Scientist: The target is a Toprim domain-containing protein: MVAPIRRRFPAHMRNPRIDLYTRKMERATRIFEDLQEQSDAGVPIIVEGRRDEAALRKLGIKGTVLCLKATGEPRFRFIERLDGSKRAILLTDFDREGGELGTWLYQELSYRGILADNQVWRKIRGLARTEVRSVEELPSFVRALEIRSKGLRP

The starting nanobody, numbered sequentially rather than by an antibody scheme, is: QVQLVESGGGLVQPGGSLRLSCAASGFIAIFLVINWVRQPPGKGLEWVSGISLRFGTKTYADSVEGRFTIIRDNDKKMVYLQMTSLKTEDTAVYYCAKDSHGLFGGSNIEGLRISEGQGTQVTVSS

In silico complex, binder last:
């Protein structure tokens, strides 16, 4: 049994900037726990490169990650590796080109009967806005949220 | 929910050393932060140190910085507090605790949650 300190943060006693980062950290936690749960259940995650995969590993993601640009193969050969999959999560870069690539992947996978998920991508982009350009940058972004939520400097 | 169990307290002389352990079990949130808090005799709770299990970021109260080291071992699901140069003022019941938001602690203890439990007694006395 663990002894709790049963205290709550009254909202009116917190610095508003710290409250912002605390809320963002809570959102990040929910997003990445959901991603982790789906990955643990066997849903593959599609990223652009190997550095994006390494970033997911730093965030505790252990399931299958497929890197679209890792081998230089044509896109159609990449898509064929997903034959037989029921679902996939799309995590391309968070800039315009990554969004267009994600839309293309969504359409191609849907044509093949694969349920492509772009909701995790949209939630991360909404959380990070212009602070993160790629999945590679996510560990440092989340770490900075953690630090800032306590009024500390990175 | 994560369960935290602390151990390793004891009686030591001033200037001595002691290592406390915090064992984590159950569901461990992806960004869990574990903290040490202490309660000196007849006083309220005081935050001591915190560590992010995911990122390894460490924080310390001013009163212990340089003397205490917080350490994680994620493979064993353990957090340690290595205490050195102990003073009589360090006498307290020590608890490990988590932040209600999953964040590591700073100087503000009001957001910390520990489970009801026994803690581990550290007594620094001549």
């Amino acid at each position: 049994m663990v002894a709790p300190i049963r205290r709550r943060f009254p909202a009116h006693m917190r610095n508003p900037r710290i409250d912002l980062y605390t809320r963002k950290m809570e959102r990040a936690t929910r997003i990445f726990e959901d991603l982790q749960e789906q990955s643990d259940a066997g849903v593959p995650i599609i990223v652009e490169g190997r550095r994006d995969e390494a970033a997911l590993r730093k965030l505790g993601i252990k399931g299958t990650v497929l890197c679209l640009k890792a081998t230089g193969e044509p896109r159609f050969r990449f898509i064929e590796r997903l034959d037989g999959s029921k679902r996939a999560i799309l995590l391309t870069d968070f800039d315009r080109e990554g969004g267009e690539l994600g839309t293309w992947l969504y359409q191609e996978l849907s044509y093949r009967g694969i349920l492509a998920d772009n909701q995790v991508w949209r939630k991360i982009r909404g959380l990070a806005r212009t602070e993160v350009r790629s999945v590679e940058e996510l560990p440092s972004f989340v770490r900075a949220l953690e630090i800032r939520s306590k009024g500390l400097r990175p | 929910q994560v369960q935290l169990v602390e151990s390793g307290g004891g009686l030591v002389q001033p200037g001595g050393s002691l290592r406390l352990s915090c064992a984590a079990s159950g569901f461990i949130a992806i960004f869990l932060v574990i903290n040490w808090v202490r309660q000196p005799p007849g006083k309220g709770l005081e935050w001591v140190s915190g560590i992010s299990l995911r990122f390894g970021t460490k924080t310390y109260a001013d009163s212990v910085e340089g003397r205490f080291t917080i350490i994680r071992d994620n493979d064993k699901k353990m957090v340690y507090l290595q205490m050195t140069s102990l003073k009589t003022e360090d006498t307290a019941v020590y608890y490990c605790a988590k932040d209600s938001h999953g964040l590591f602690g700073g100087s503000n203890i009001e957001g910390l949650r520990i489970s009801e439990g026994q803690g581990t007694q550290v007594t620094v006395s001549s």

Colleague: Every structure and binding outcome here is a computed prediction, not a measurement.

Scientist: The first candidate is T57R. Binder T57 hydrogen-bonds to target R143 and rests against I147. Does the mutation compromise predicted binding relative to the start?

Colleague: Yes, severely, so the start remains the incumbent. No reliable pose emerges. A long, positive side chain is probably unwelcome beside the target's positive R143.

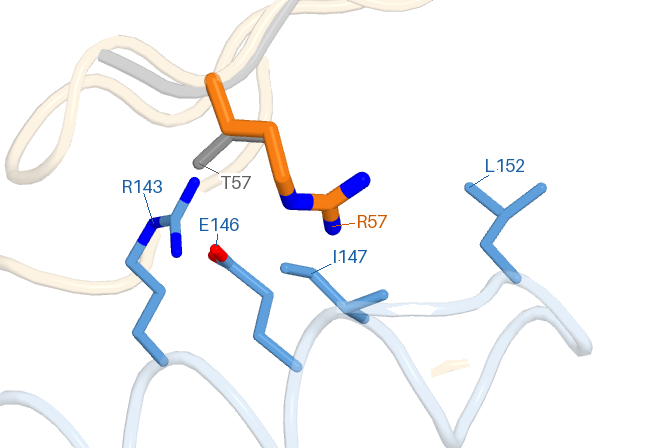
T57R is overlaid on the earlier pose, with the old side chain gray, the new one orange, and target R143, E146, I147 and L152 blue. In every panel, a dashed line is a polar contact in that particular model; the description keeps to bonds found in a majority of the models.

Scientist: Tell me if T57I with L103R compromises binding. Binder T57 has those same contacts, and L103 touches target T22.

Colleague: It doesn't; predicted binding strengthens, and this becomes the incumbent. In a shifted pose, I57 lies against target E146, I147 and K150, R103 forms a salt bridge with target E26, and binder I30 gains target L59. Isoleucine plausibly suits I147 and the carbon stems of its charged neighbours, but neither mutation can take sole credit.

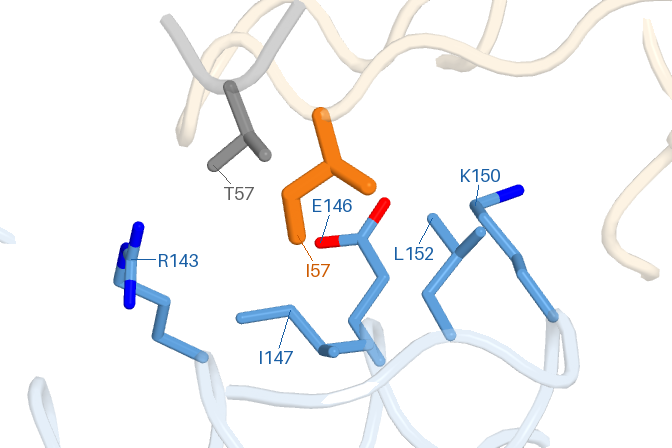
T57I is shown with target R143, E146, I147 and K150.

Scientist: Binder R54 leans on target L59. Does R54D cost us anything?

Colleague: Yes, a great deal of predicted binding, so the incumbent stays. D54 sits near target E146, and repulsion between the two negative charges is the likely problem. Binder F55 gains contacts with target P139 and E146, evidently without compensating.

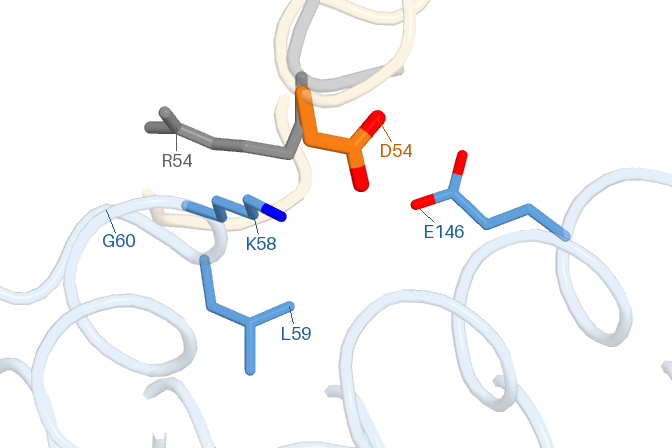
R54D is shown with target K58, L59, G60 and E146.

Scientist: Predict which way I28L with F55A shifts affinity. Binder I28 grazes target Q36, while F55 sits against target V142 and R143.

Colleague: Downward; affinity likely drops sharply, and neither mutation is kept. The binder cannot be placed with confidence. Alanine lacks the ring that covers this stretch of target helix, a plausible cause, although I28L may contribute.

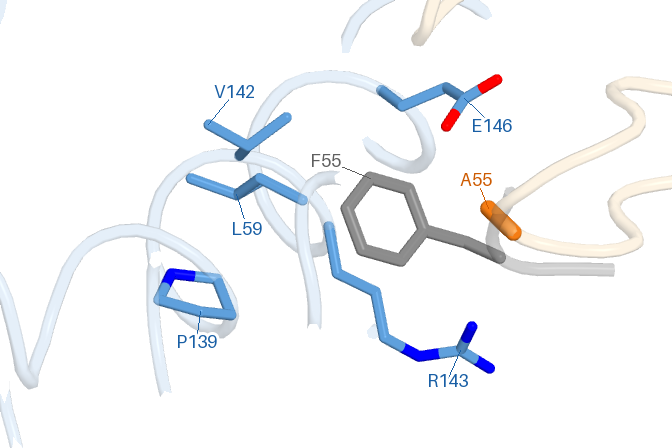
F55A is shown with target P139, V142, R143 and E146.

Scientist: Binder S107 contacts target F9. Could you say whether S107Q is favourable?

Colleague: It is predicted to be about neutral, so the incumbent keeps serine. Q107 hydrogen-bonds to the backbone of target K150. The longer polar side chain may simply trade one modest contact for another.

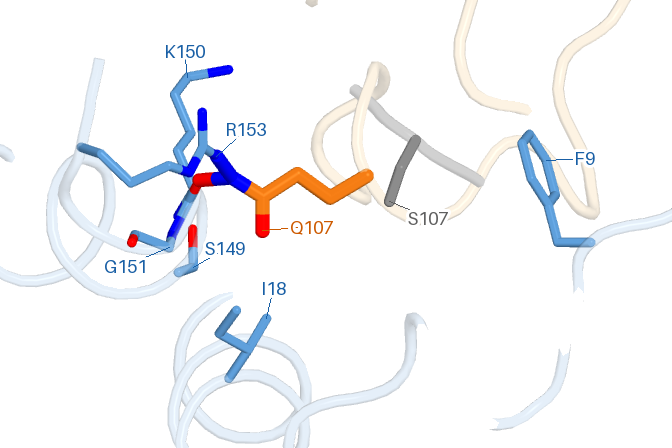
S107Q is shown with target F9, S149, K150 and G151.

Scientist: Tell me what I28T with F55S does to affinity. Again, binder I28 skims target Q36, and F55 covers target V142 and R143.

Colleague: It lowers predicted affinity greatly, and the incumbent stands. There is no dependable pose to inspect. Small, polar serine probably cannot replace the broad nonpolar face of phenylalanine, though its effect is not separated from that of I28T.

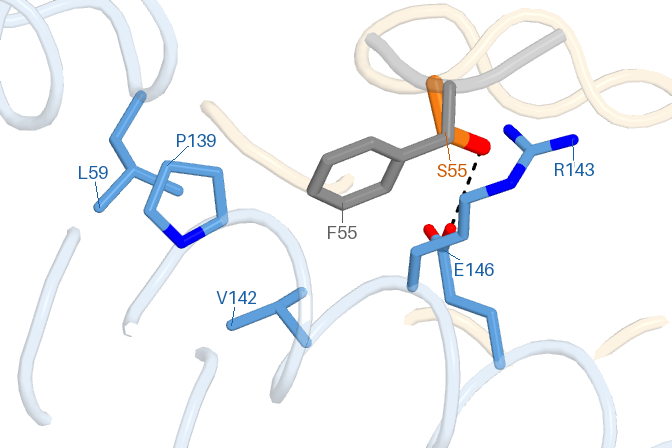
F55S is shown with target P139, V142, R143 and E146.

Scientist: Next is I30N with E110W. Binder I30 nestles among target F32, E33, Q36, L59, G60 and I61, and its backbone hydrogen-bonds to Q36. Binder E110 only brushes target R6 and R7. Does the pair compromise binding relative to the incumbent?

Colleague: Yes, predicted binding suffers badly, and both are dropped. No trustworthy pose results. I suspect the polar amide of asparagine fits poorly in that largely nonpolar site, but the bulky tryptophan could also interfere.

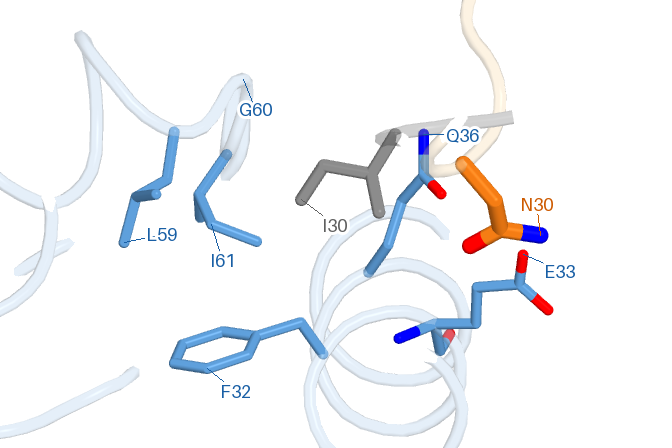
I30N is overlaid on the earlier pose beside target F32, E33, Q36, L59, G60 and I61.

Scientist: Tell me if R54L with F55W compromises binding. Binder R54 meets target L59, and F55 meets target V142 and R143.

Colleague: Yes, modelled binding is weaker, so the incumbent holds. L54 still touches target L59, while W55 spreads over target L59, P139, R143 and E146, hydrogen-bonding to the last. However, the pose shifts and binder S52 loses its own hydrogen bond to E146. The larger ring may displace its neighbours, or the arginine may be missed.

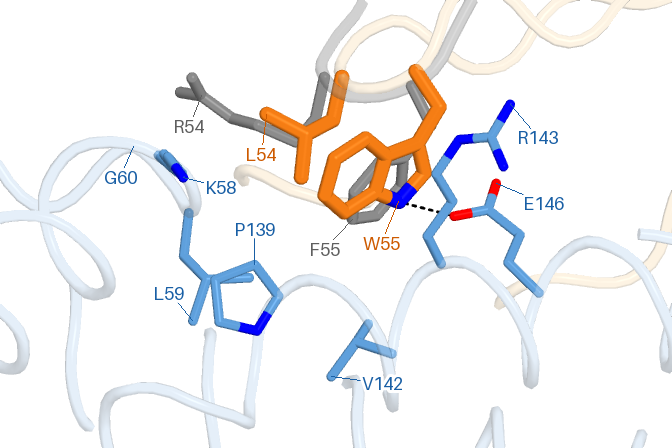
R54L and F55W are shown with target L59, P139, V142, R143 and E146.

Scientist: Does F104V with I109V cost us anything? Binder F104 lies against target K150, and I109 against target I5 and R7.

Colleague: No, it gains predicted binding and becomes the incumbent. Neither valine keeps a steady target contact. The pose moves, bringing binder W47 onto target R7, while I57 loses target K150 and R103 loses target E26, salt bridge included. These contacts don't readily explain the gain, but they suggest that the salt bridge is dispensable.

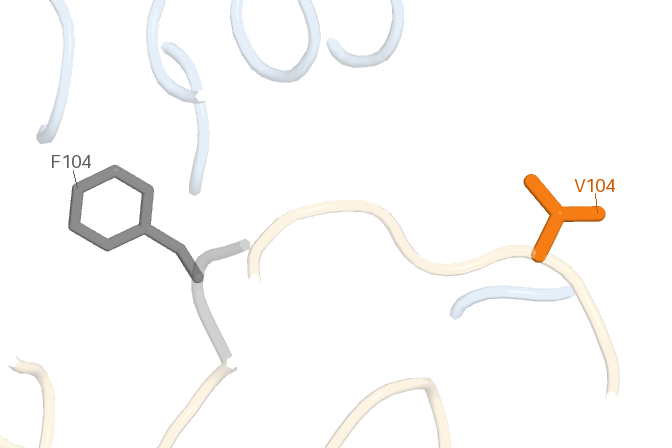
F104V is shown with the old binder overlaid on the new pose and no target residue near enough to draw.

Scientist: Predict the direction for F31M with G102S. Binder F31 touches target M25, T29, F32, L59 and V142, and G102 just reaches target E26.

Colleague: Neither direction; affinity is likely about unchanged, and the incumbent stays. In an altered pose, M31 retains target T29, F32 and V142, while S102 has no lasting contact. Flexible, nonpolar methionine seems an adequate substitute on this hydrophobic patch.

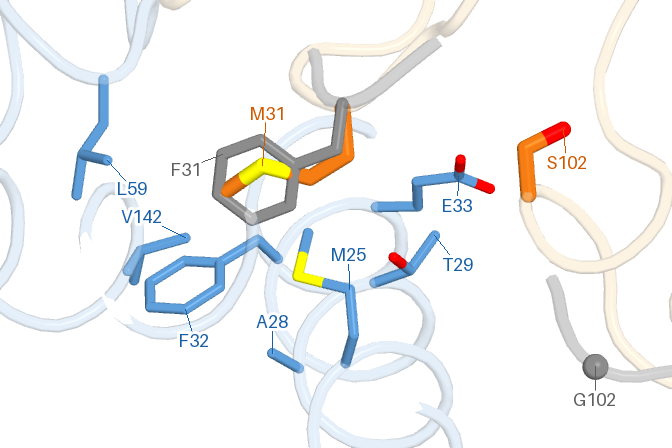
F31M and G102S are shown with target M25, T29, F32, L59 and V142.

Scientist: With binder F31 still on that patch, could you say whether F31P is favourable?

Colleague: No, it is predicted to be very unfavourable and is not kept. No convincing complex forms in the model. Proline has little reach, restricts the backbone and lacks an amide hydrogen, so it may both uncover the patch and distort the binder's loop.

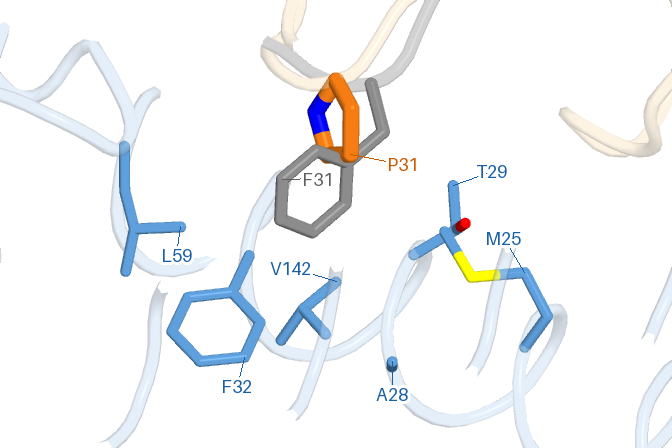
F31P is overlaid on the earlier pose beside target M25, T29, F32, L59 and V142.

Scientist: Tell me what I28T with R54Q does to affinity. In the incumbent, the backbone of I28 hydrogen-bonds to target Q36. Binder R54 rests on target L59 and hydrogen-bonds to its backbone.

Colleague: It lowers expected affinity steeply, so neither carries forward. T28 only grazes Q36, and Q54 still touches L59 but bonds to the backbone of target K58 instead. As the pose shifts, binder F27 loses Q36, and binder I30 loses both its backbone bond to Q36 and its contact with target G60. A loosened hold around Q36 may explain the drop, and either mutation could cause it.

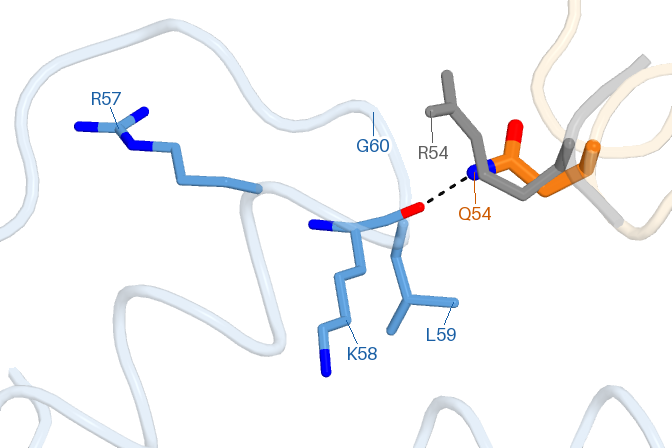
R54Q is shown with target R57, K58, L59 and G60.

Scientist: Does F55D with G102N compromise binding relative to the incumbent? Binder F55 sits on target V142 and R143, and G102 brushes target E26.

Colleague: Yes, heavily in the prediction, leaving the incumbent in place. The pose is too uncertain to read. Aspartate removes the ring and puts a negative charge in the vicinity of target E146, which may outweigh any attraction to R143. A contribution from G102N remains possible.

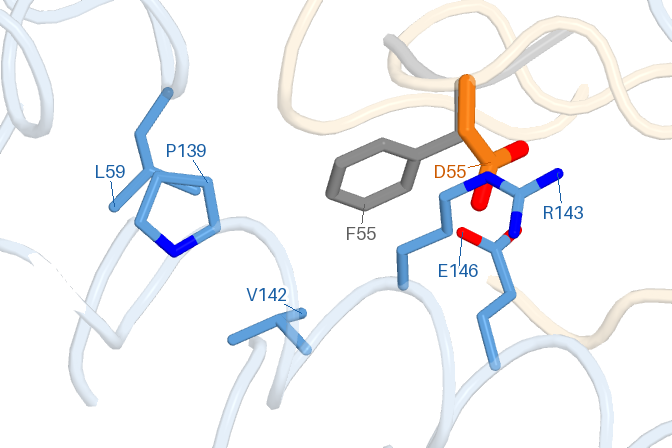
F55D is overlaid on the earlier pose beside target P139, V142, R143 and E146.

Scientist: Tell me if F31L compromises binding. Binder F31 still contacts target M25, T29, F32, L59 and V142.

Colleague: It doesn't; computed binding improves, making this the incumbent. L31 fits against target M25, A28, F32 and V142, the pose adjusts, and binder R113 reaches target V2. As a lone mutation, it earns the credit. Compact, branched leucine may fit this patch more snugly than a flat ring or a flexible methionine, without proline's backbone constraint.

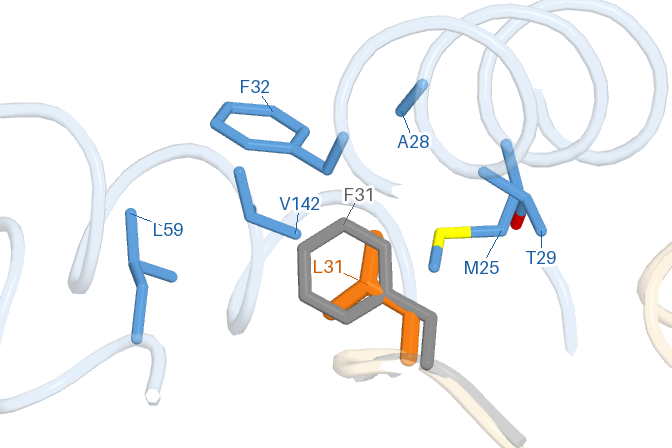
F31L is shown with target M25, A28, T29, F32, L59 and V142.

Scientist: Does S52Y with G106L cost us anything? Binder S52 hydrogen-bonds to target E146, and G106 lightly touches target K150.

Colleague: Yes, much of the predicted binding is lost, and the incumbent stays. The model gives no reliable placement. Tyrosine is probably too long to reproduce serine's hydrogen bond, and leucine may crowd or stiffen the loop at 106. Either could be responsible.

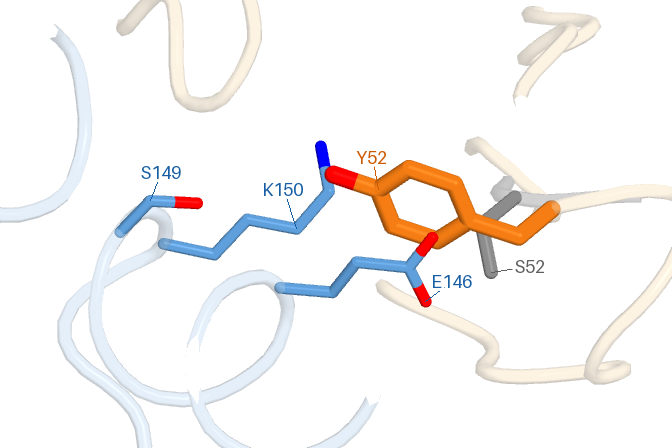
S52Y is shown with target E146, S149 and K150.

Scientist: Predict which way F55H with K58I shifts affinity. Binder F55 lies on target V142 and R143, and the binder's own K58 skims target L152.

Colleague: Downward; affinity likely falls a long way, and the pair is discarded. No credible pose is available. Histidine keeps a ring, but a smaller, more polar one that may cover V142 poorly. The effect of K58I cannot be separated out.

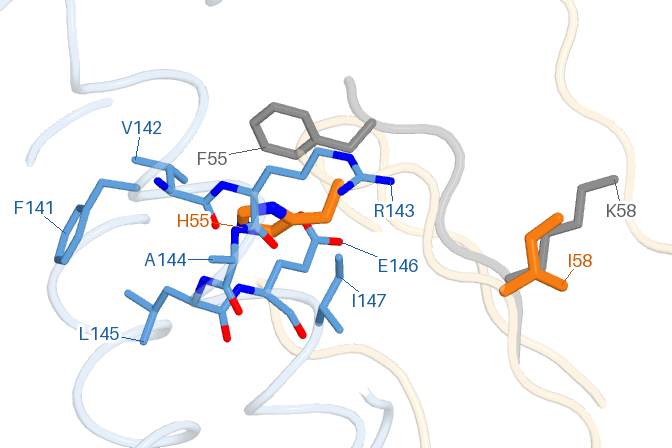
F55H and K58I are overlaid on the earlier pose beside target V142, R143, E146 and I147.

Scientist: Which candidate ranks best overall?

Colleague: The one carrying F31L, T57I, L103R, F104V and I109V, which has a confidently modelled interface and is predicted to bind far better than the start. Its sequence is: QVQLVESGGGLVQPGGSLRLSCAASGFIAILLVINWVRQPPGKGLEWVSGISLRFGIKTYADSVEGRFTIIRDNDKKMVYLQMTSLKTEDTAVYYCAKDSHGRVGGSNVEGLRISEGQGTQVTVSS

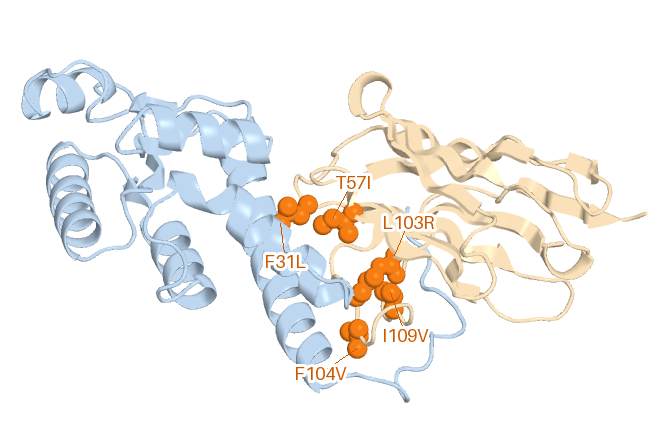
The whole final complex shows the target in pale blue, the binder in pale orange, and side chains that differ from the start as orange spheres.

Scientist: What does this target want from a binder?

Colleague: The predictions favour well-fitted nonpolar side chains on its helices. Binder L31 covers target M25, A28, F32 and V142, and I30 sits between target Q36 and L59 to I61. Binder F55 covers target V142 and R143, while I57 lies along target E146, I147 and K150.

Around these, they favour a small hydrogen-bond donor at binder 52 for target E146, arginine at 54 for the backbone of target K58 and L59, and a loop presenting the backbone of 28 and 30 to target Q36. Binder 104 and 109 do not appear to need bulk.

They disfavour proline at binder 31, a negative charge at 54 and a positive charge at 57. Every candidate replacing binder I30, S52 or F55 also fares worse, though always alongside a second mutation, so the cautious choice is to keep all three.